# A nanobody interface with a plasmid stabilization protein

The target was a plasmid stabilization protein from an unclassified member of the Chloroflexota, possibly represented here by a single domain. Its binding site spanned a set of strands, their connecting loops and an adjacent helix, with hydrophobic side chains lying among acidic and basic ones. The binder was a nanobody, numbered sequentially along its chain rather than by an antibody convention.

Target sequence: MSGGRYRVELAPAAQRQLRKLPPGVAAGLRGPILALALEPRPPGATKLETSDFWRIRIGDIRVIYAIDDADAIVIVLRVARRSESTYRRVP

Starting nanobody: EVQLVESGGGLVQAGGSLRLFCAASGFTLGNYEMAWLRQAPGKRREWVALILPSGKALYADSVKDRFTISRDNAKNTVSLQMNSLKPEDTAIYFCARLNEGELDLWGQGTQVTVSS

Computed backbone of the complex, before any changes:
């Protein structure tokens, strides 16, 4: 391992979104989300230009998260099925 | 109607301090993840600080231990205390609301200029 482990937490919005997914789909997300604790920037992760948050895709699901390297924390902000436009307004 | 209005920006010497404020109207700010973002000329917009409804705060590494995000639910505001300012902190600072993990509302921004 290339360092310490990250703590992975889910923001309230992400928790609600996860509960709305079918149980089998939600179960399939658990492994990839927990894997962020070992590598918060896995292959396929994309840094979002509008916020500088991160996104991974797990099948049809997008997971958006913030990384705090200094405290070794990942906060999952969104868990939702893919749409053609994730952001409606940009500063 | 929903709105975010930033204030408190200005010119400050390196090493100085500044406090930004963000007032929300039309919604209860404490029910949302709220963020400060910034954009310097010619650079990507980047997140600076994030506060969850629980009060938990997260910071970008470049500002950790220098900046503090806080929320005043009674005044329906979020603020950003910026200490030990550096020229590279010069940017337009935006307050933004996350709705279901998406940035769906932000203000006009407030300019912060840190002179050397």
């Amino acid at each position: 391992m290339s360092g310490g482990r990250y703590r992975v937490e889910l923001a309230p919005a992400a928790q609600r979104q996860l509960r709305k997914l079918p149980p089998g789909v939600a179960a399939g997300l658990r492994g990839p989300i927990l894997a962020l604790a070992l590598e918060p920037r896995p292959p396929g992760a994309t840094k979002l230009e509008t916020s500088d948050f991160w996104r991974i895709r797990i099948g049809d699901i997008r997971v958006i998260y913030a990384i705090d390297d200094a405290d070794a924390i990942v906060i999952v902000l969104r868990v939702a099925r893919r749409s053609e436009s994730t952001y409606r307004r940009v500063p | 109607e929903v709105q975010l209005v930033e204030s408190g920006g200005g010119l400050v010497q390196a090493g100085g301090s500044l406090r930004l404020f963000c007032a929300a109207s039309g919604f209860t700010l404490g029910n949302y993840e709220m963020a400060w973002l910034r954009q310097a000329p010619g650079k990507r917009r980047e997140w600076v600080a994030l506060i969850l409804p629980s009060g938990k705060a997260l910071y970008a590494d470049s500002v950790k231990d220098r900046f503090t995000i806080s929320r005043d639910n009674a005044k329906n505001t979020v603020s950003l205390q910026m200490n030990s300012l550096k020229p590279e902190d010069t940017a337009i600072y935006f307050c933004a609301r996350l709705n279901e993990g998406e940035l769906d509302l932000w203000g006009q921004g407030t300019q912060v200029t840190v002179s050397s």

All structures and binding outcomes were computed, and none was measured. Each variant was made from the running best, initially the starting nanobody, and compared with it. Every replacement was in the binder.

## The CDR2 and CDR3 contacts

The first variant combined K56->R and Y59->S in CDR2 with E102->D in CDR3, and the prediction, in short, was better binding. Arginine preserved the lysine's salt bridge to target E9, although in this model it no longer packed on target I73 and I75. Serine, like the tyrosine before it, only grazed target D68. The shorter D102 stayed against target R78, but the salt bridge and the packing on target T86 were absent. Elsewhere, binder R44 gained a salt bridge to target D52 and binder L103 packed on target F53, while binder L52 left target I75. The gain could not be assigned to any one replacement, and all three were carried forward.

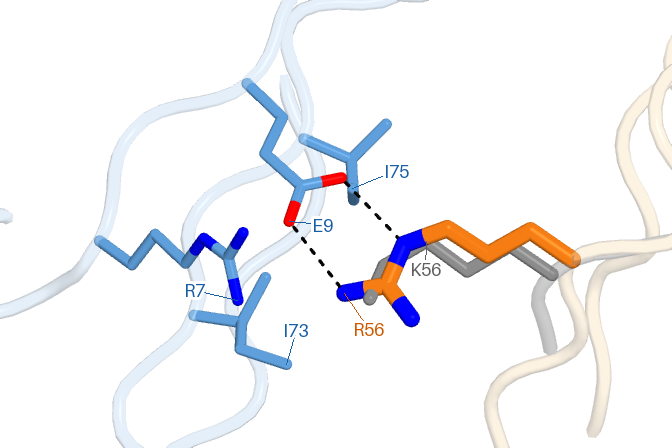
K56->R beside target R7, E9, I73 and I75, with the old side chain in gray, the new one in orange and target residues in blue. Each close-up shows one of several predicted models, with close polar atoms joined by dashes; the description keeps to bonds found in a majority of the models.

The complex with the G101->W variant was predicted to be far weaker than that of the running best. This CDR3 glycine had lain at the very edge of contact with target A13, L77 and R78, and with tryptophan no reliable pose emerged. The large ring may have lacked room, or the loop may have needed glycine's backbone freedom. Glycine was retained.

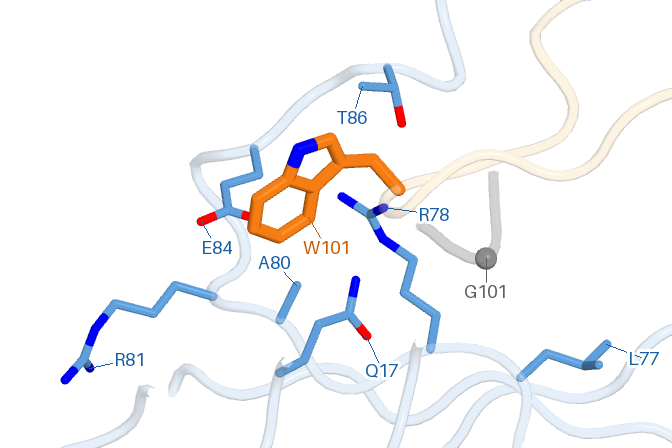
G101->W superposed on the earlier design's pose, near target Q17, L77 and R78.

The S59->R variant, set against the running best, was a stronger binder in the model. Where serine had scarcely reached target D68, R59 made a backbone hydrogen bond to it and a salt bridge to target D71. Binder L52 returned to target I75. Binder D61 lost its hydrogen bonds to the backbone of target D69 and A70, but was also relieved of the nearby like charge of target D68. A long, positive side chain evidently suited this acidic loop, and the variant became the running best.

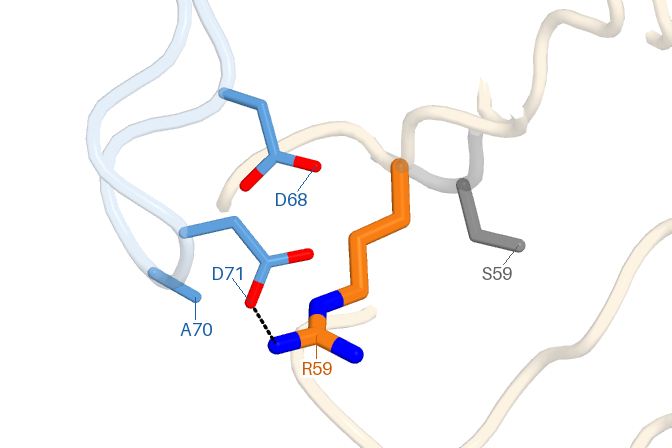
S59->R beside target D68, A70 and D71.

## The strand face and its charged borders

Carrying E33->R, L58->Y and D102->G, the binder was predicted to be severely impaired. In the running best, E33 of CDR1 packed on target A11, L58 packed on target D68 and I75, and D102 now showed a salt bridge to target R78. The variant could not be placed with confidence. Charge reversal, added bulk and loss of the acid were all plausible causes, and the set was discarded.

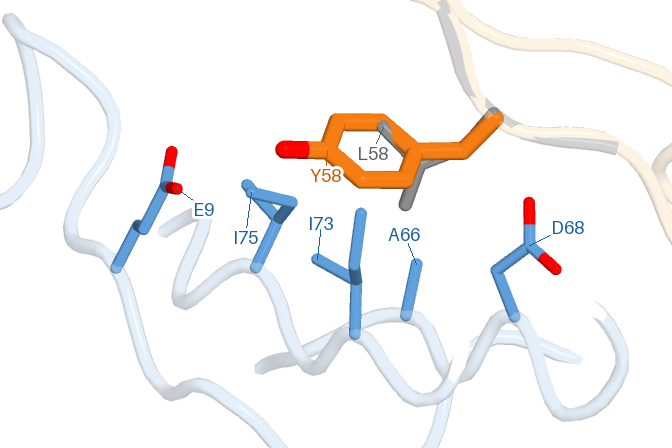
L58->Y overlaid on the earlier design's pose, with target A66, D68, I73 and I75.

When E33->M, R59->Y and D102->E were applied, binding was expected to weaken sharply, and no dependable pose resulted. Two of these restored starting residues. Glutamate at 102 had previously paired with target R78, whereas tyrosine at 59 could not reproduce the arginine's salt bridge to target D71. That loss, or methionine's arrival beside target A11, seemed the likelier explanation. None was kept.

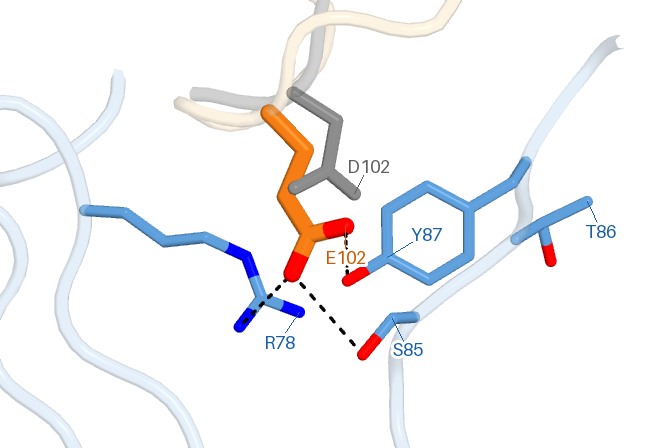
D102->E near target R78, S85, T86 and Y87.

For R56->S, R59->Y and E100->D, the likely result was much worse binding. The first two removed the positive charges paired with target E9 and D71. The third shortened a CDR3 glutamate that had formed a salt bridge with target R16 and hydrogen bonds with target Q17 and R78. The pose was uncertain, perhaps because several polar anchors were disturbed at once, and the running best stood.

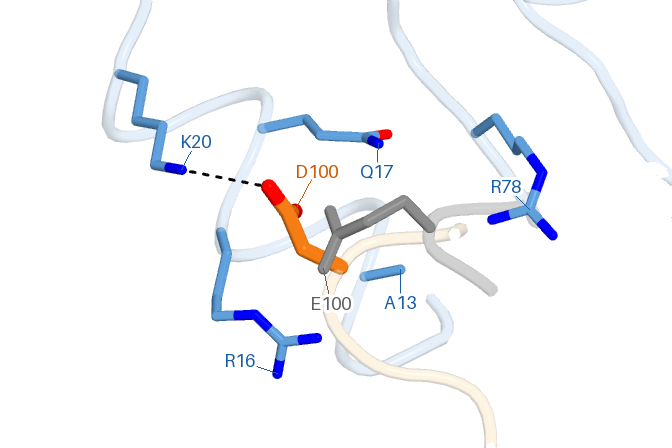
E100->D with target A13, R16, Q17 and R78.

The target was predicted to bind the L52->P, R59->G and L98->D variant far less tightly than the running best. The binder's two leucines had rested on target I75 and L77, respectively, and R59 had engaged the acidic loop. No trustworthy arrangement was found for the variant, which was dropped. Proline can distort a backbone, glycine offers no charge, and aspartate is costly to bury against a leucine, so any of them could have contributed.

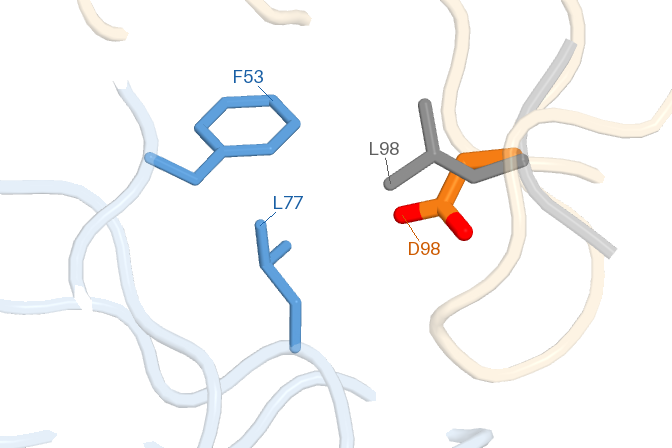
L98->D laid onto the earlier design's pose, beside target F53 and L77.

Against the running best, the variant with P53->V and L58->A was computed to be a stronger binder. Neither proline nor valine at binder position 53 held a steady contact. Alanine at 58 kept the leucine's packing on target D68 but gave up target I75. Meanwhile binder L50 came to pack on target F53 and binder R56 on target I73, as binder E33 drew away from target A11. A smaller side chain or a less constrained backbone may have let CDR2 settle differently, though the two effects were not separated. Both replacements entered the running best.

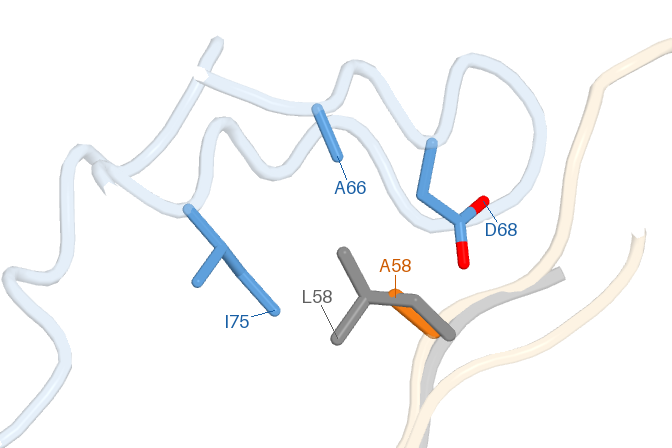
L58->A beside target A66, D68 and I75.

## CDR3 and the neighbouring loops

With E33->Q, E100->I and L103->S, the binder was greatly impaired in predicted binding. Glutamine at 33 remained as peripheral as the glutamate. Isoleucine at 100 merely brushed target A13 and R16, losing the salt bridge to R16 and the hydrogen bonds to target Q17 and R78. Serine at 103 did not maintain the leucine's packing on target F53, and binder L98 slipped off target L77. CDR3 thus appeared to lose both its polar and its hydrophobic hold, and the variant was set aside.

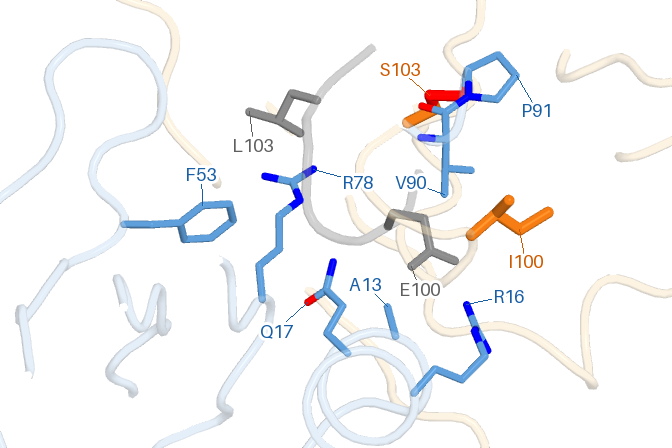
E100->I and L103->S with target R16, Q17, F53 and R78.

On applying L52->A and G101->D, the association was expected to weaken greatly. Binder L52 had packed on target A11 and I75, a span that alanine was probably too short to cover, while aspartate put a charge where glycine had lain near target L77. Without a credible pose, the two effects could not be distinguished. Neither replacement was retained.

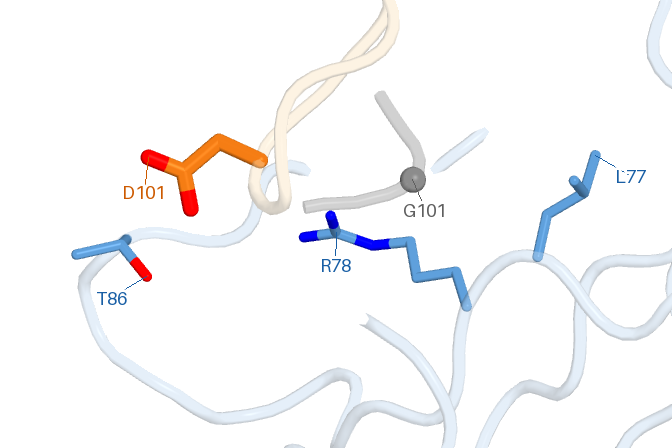
G101->D superposed on the earlier design's pose, near target L77, R78 and T86.

The forecast for G101->D with D102->E was, in brief, much worse binding. D101 only skimmed target R78 and S85. Position 102 lost its packing on target R78, lying loosely near target S85, R88 and R89 instead. Binder E100 lost a hydrogen bond to target Q17 and binder L103 left target F53, although binder W106 gained packing on target V90. The loop seemed to have shifted, consistent with a need for glycine at 101, and the pair was not adopted.

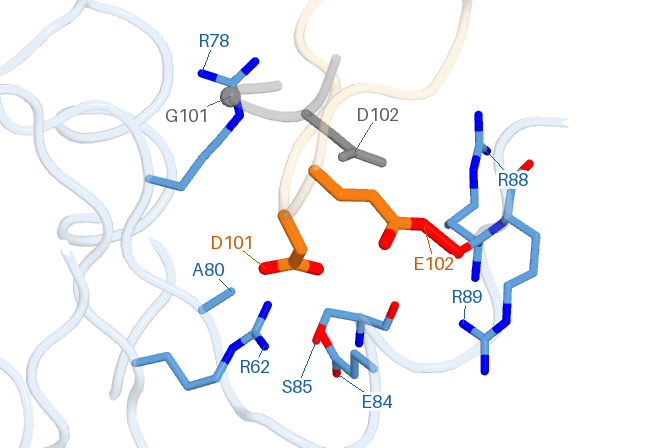
G101->D and D102->E among target R78, S85, R88 and R89.

The modelled complex with the R56->Q, R59->G and L98->G variant was far less tight than that of the running best. R56 had paired with target E9, R59 by now with both target D68 and D71, and L98 had covered target L77. Neutral glutamine and two glycines could supply neither those charges nor that hydrophobic surface, which probably explained why no convincing pose was obtained. The running best was unchanged.

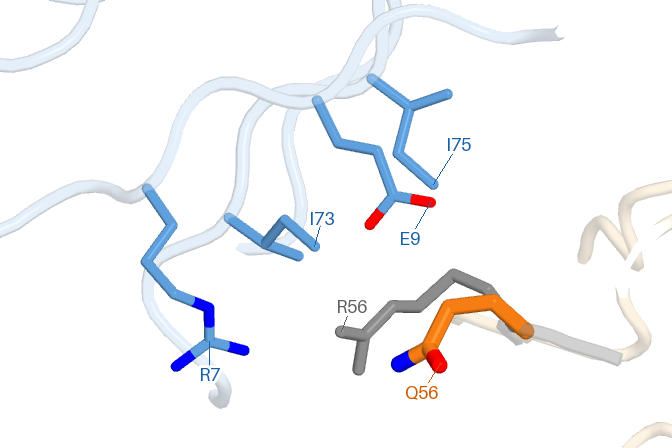
R56->Q overlaid on the earlier design's pose, with target R7, E9, I73 and I75.

## Around target F53 and L77

The variant with E33->N, L50->V and D102->F was predicted to be a much weaker binder than the running best, and was not kept. Asparagine at 33 remained marginal, valine at 50 still packed on target F53, and phenylalanine at 102 still packed on target R78. New contacts even appeared, including binder A58 on target I75 and hydrogen bonds from binder W47 and G101 to target D52 and R78, respectively. Binder L98 lost target L77 and position 102 lost its charge, but the contacts did not readily explain so large a decline.

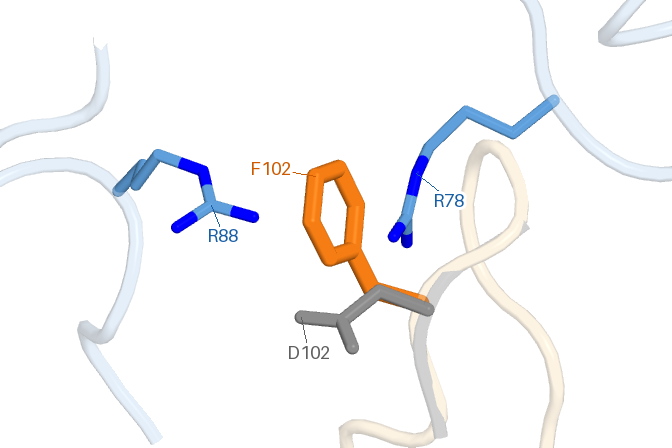
D102->F beside target R78 and R88.

Bearing L50->F, R59->S and D102->E, the binder was computed to be heavily impaired. F50 extended its packing from target F53 to target A66, I75 and L77, and E102 formed salt bridges with target R78 and R88. S59, however, lost the arginine's bonds to target D68 and D71. Binder D61 regained its hydrogen bonds to the acidic loop, along with the like charge of target D68, while binder L52, R56 and A58 lost packing on target I75, I73 and D68, respectively. The added contacts apparently did not compensate for a loosened CDR2, and the variant was discarded.

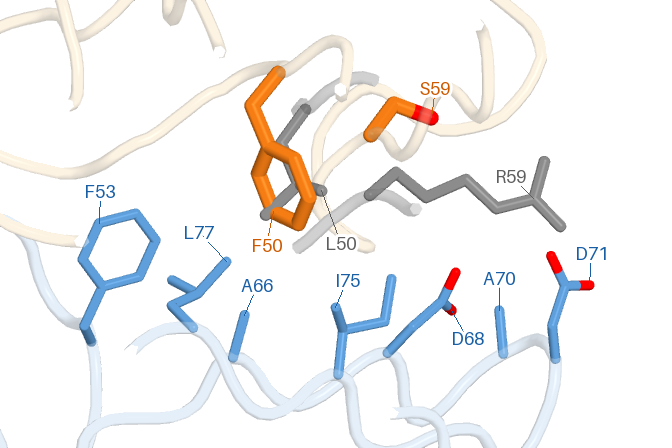
L50->F and R59->S with target F53, A66, D68, D71, I75 and L77.

When L50->K, L98->R and E100->Q were introduced, binding was expected to fall steeply. Positive side chains replaced the leucines that had packed on target F53 and L77, and glutamine removed the charge that had paired with target R16. The binder had no well-defined pose, plausibly because charges were being forced onto a hydrophobic patch. None of the three was carried forward.

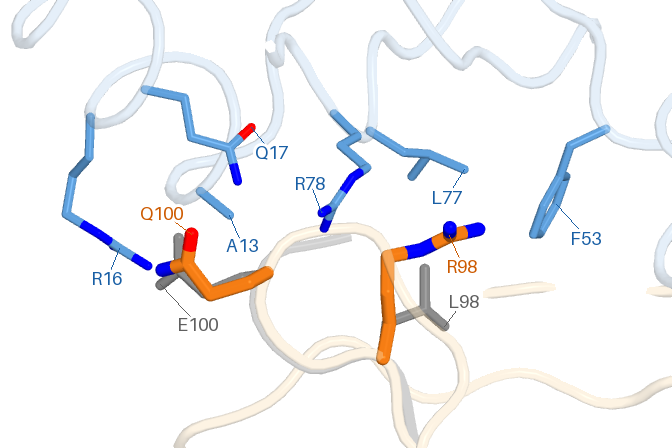
L98->R and E100->Q laid onto the earlier design's pose, near target R16, Q17, F53 and L77.

For E33->Y alone, the prediction was far worse binding. The glutamate had made only glancing contact with target A11 and P12, yet tyrosine left the pose unresolved. The contacts did not account for this, although the ring may have crowded the interface or disturbed the binder's neighbouring loops. Glutamate was retained.

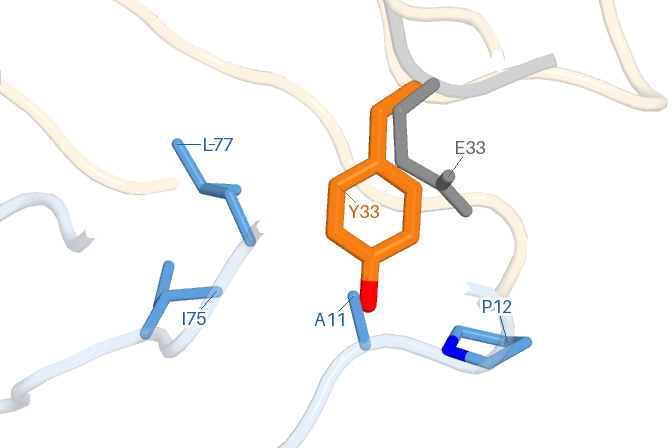
E33->Y near target A11, P12, I75 and L77.

## The interface as a whole

The overall best design was the variant that introduced P53->V and L58->A. It also differed from the start by K56->R, Y59->R and E102->D. Its modelled interface was confident, and its predicted binding was far better than that of the starting nanobody.

Final nanobody: EVQLVESGGGLVQAGGSLRLFCAASGFTLGNYEMAWLRQAPGKRREWVALILVSGRAARADSVKDRFTISRDNAKNTVSLQMNSLKPEDTAIYFCARLNEGDLDLWGQGTQVTVSS

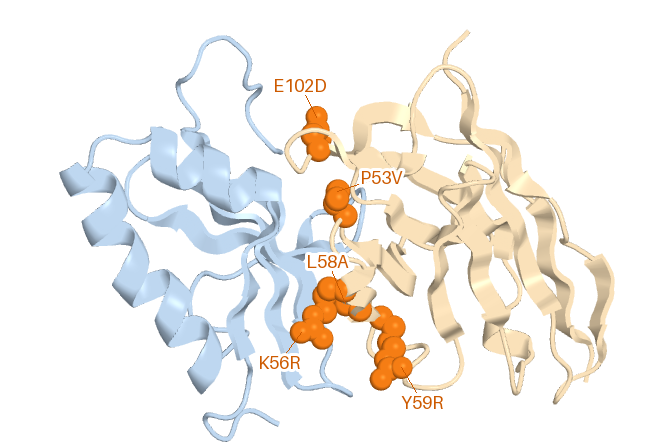
The whole final complex, with the target in pale blue, the binder in pale orange and the side chains that differ from the start as orange spheres.

The predictions favored a hydrophobic centre bordered by complementary charges. Binder L50 and L103 packed on target F53, L52 on target A11 and I75, and L98 on target L77. The unaltered framework added to this, notably through W47, which packed on target F53 and A66 and shared a backbone hydrogen bond with target S51. At the borders, the clearest preference was for arginine at binder position 59, facing target D68 and D71. Arginine at 56 met target E9, glutamate at 100 met target R16 and Q17, and aspartate at 102 lay against target R78. A small residue at 58 was favored in company with valine at 53.

The models argued most directly against large aromatics at binder positions 33 and 101, where glutamate and glycine were best left in place despite their slight contacts. On the less specific evidence of combined replacements, they also disfavored shrinking or charging the central leucines and removing the charges at 56, 59 and 100.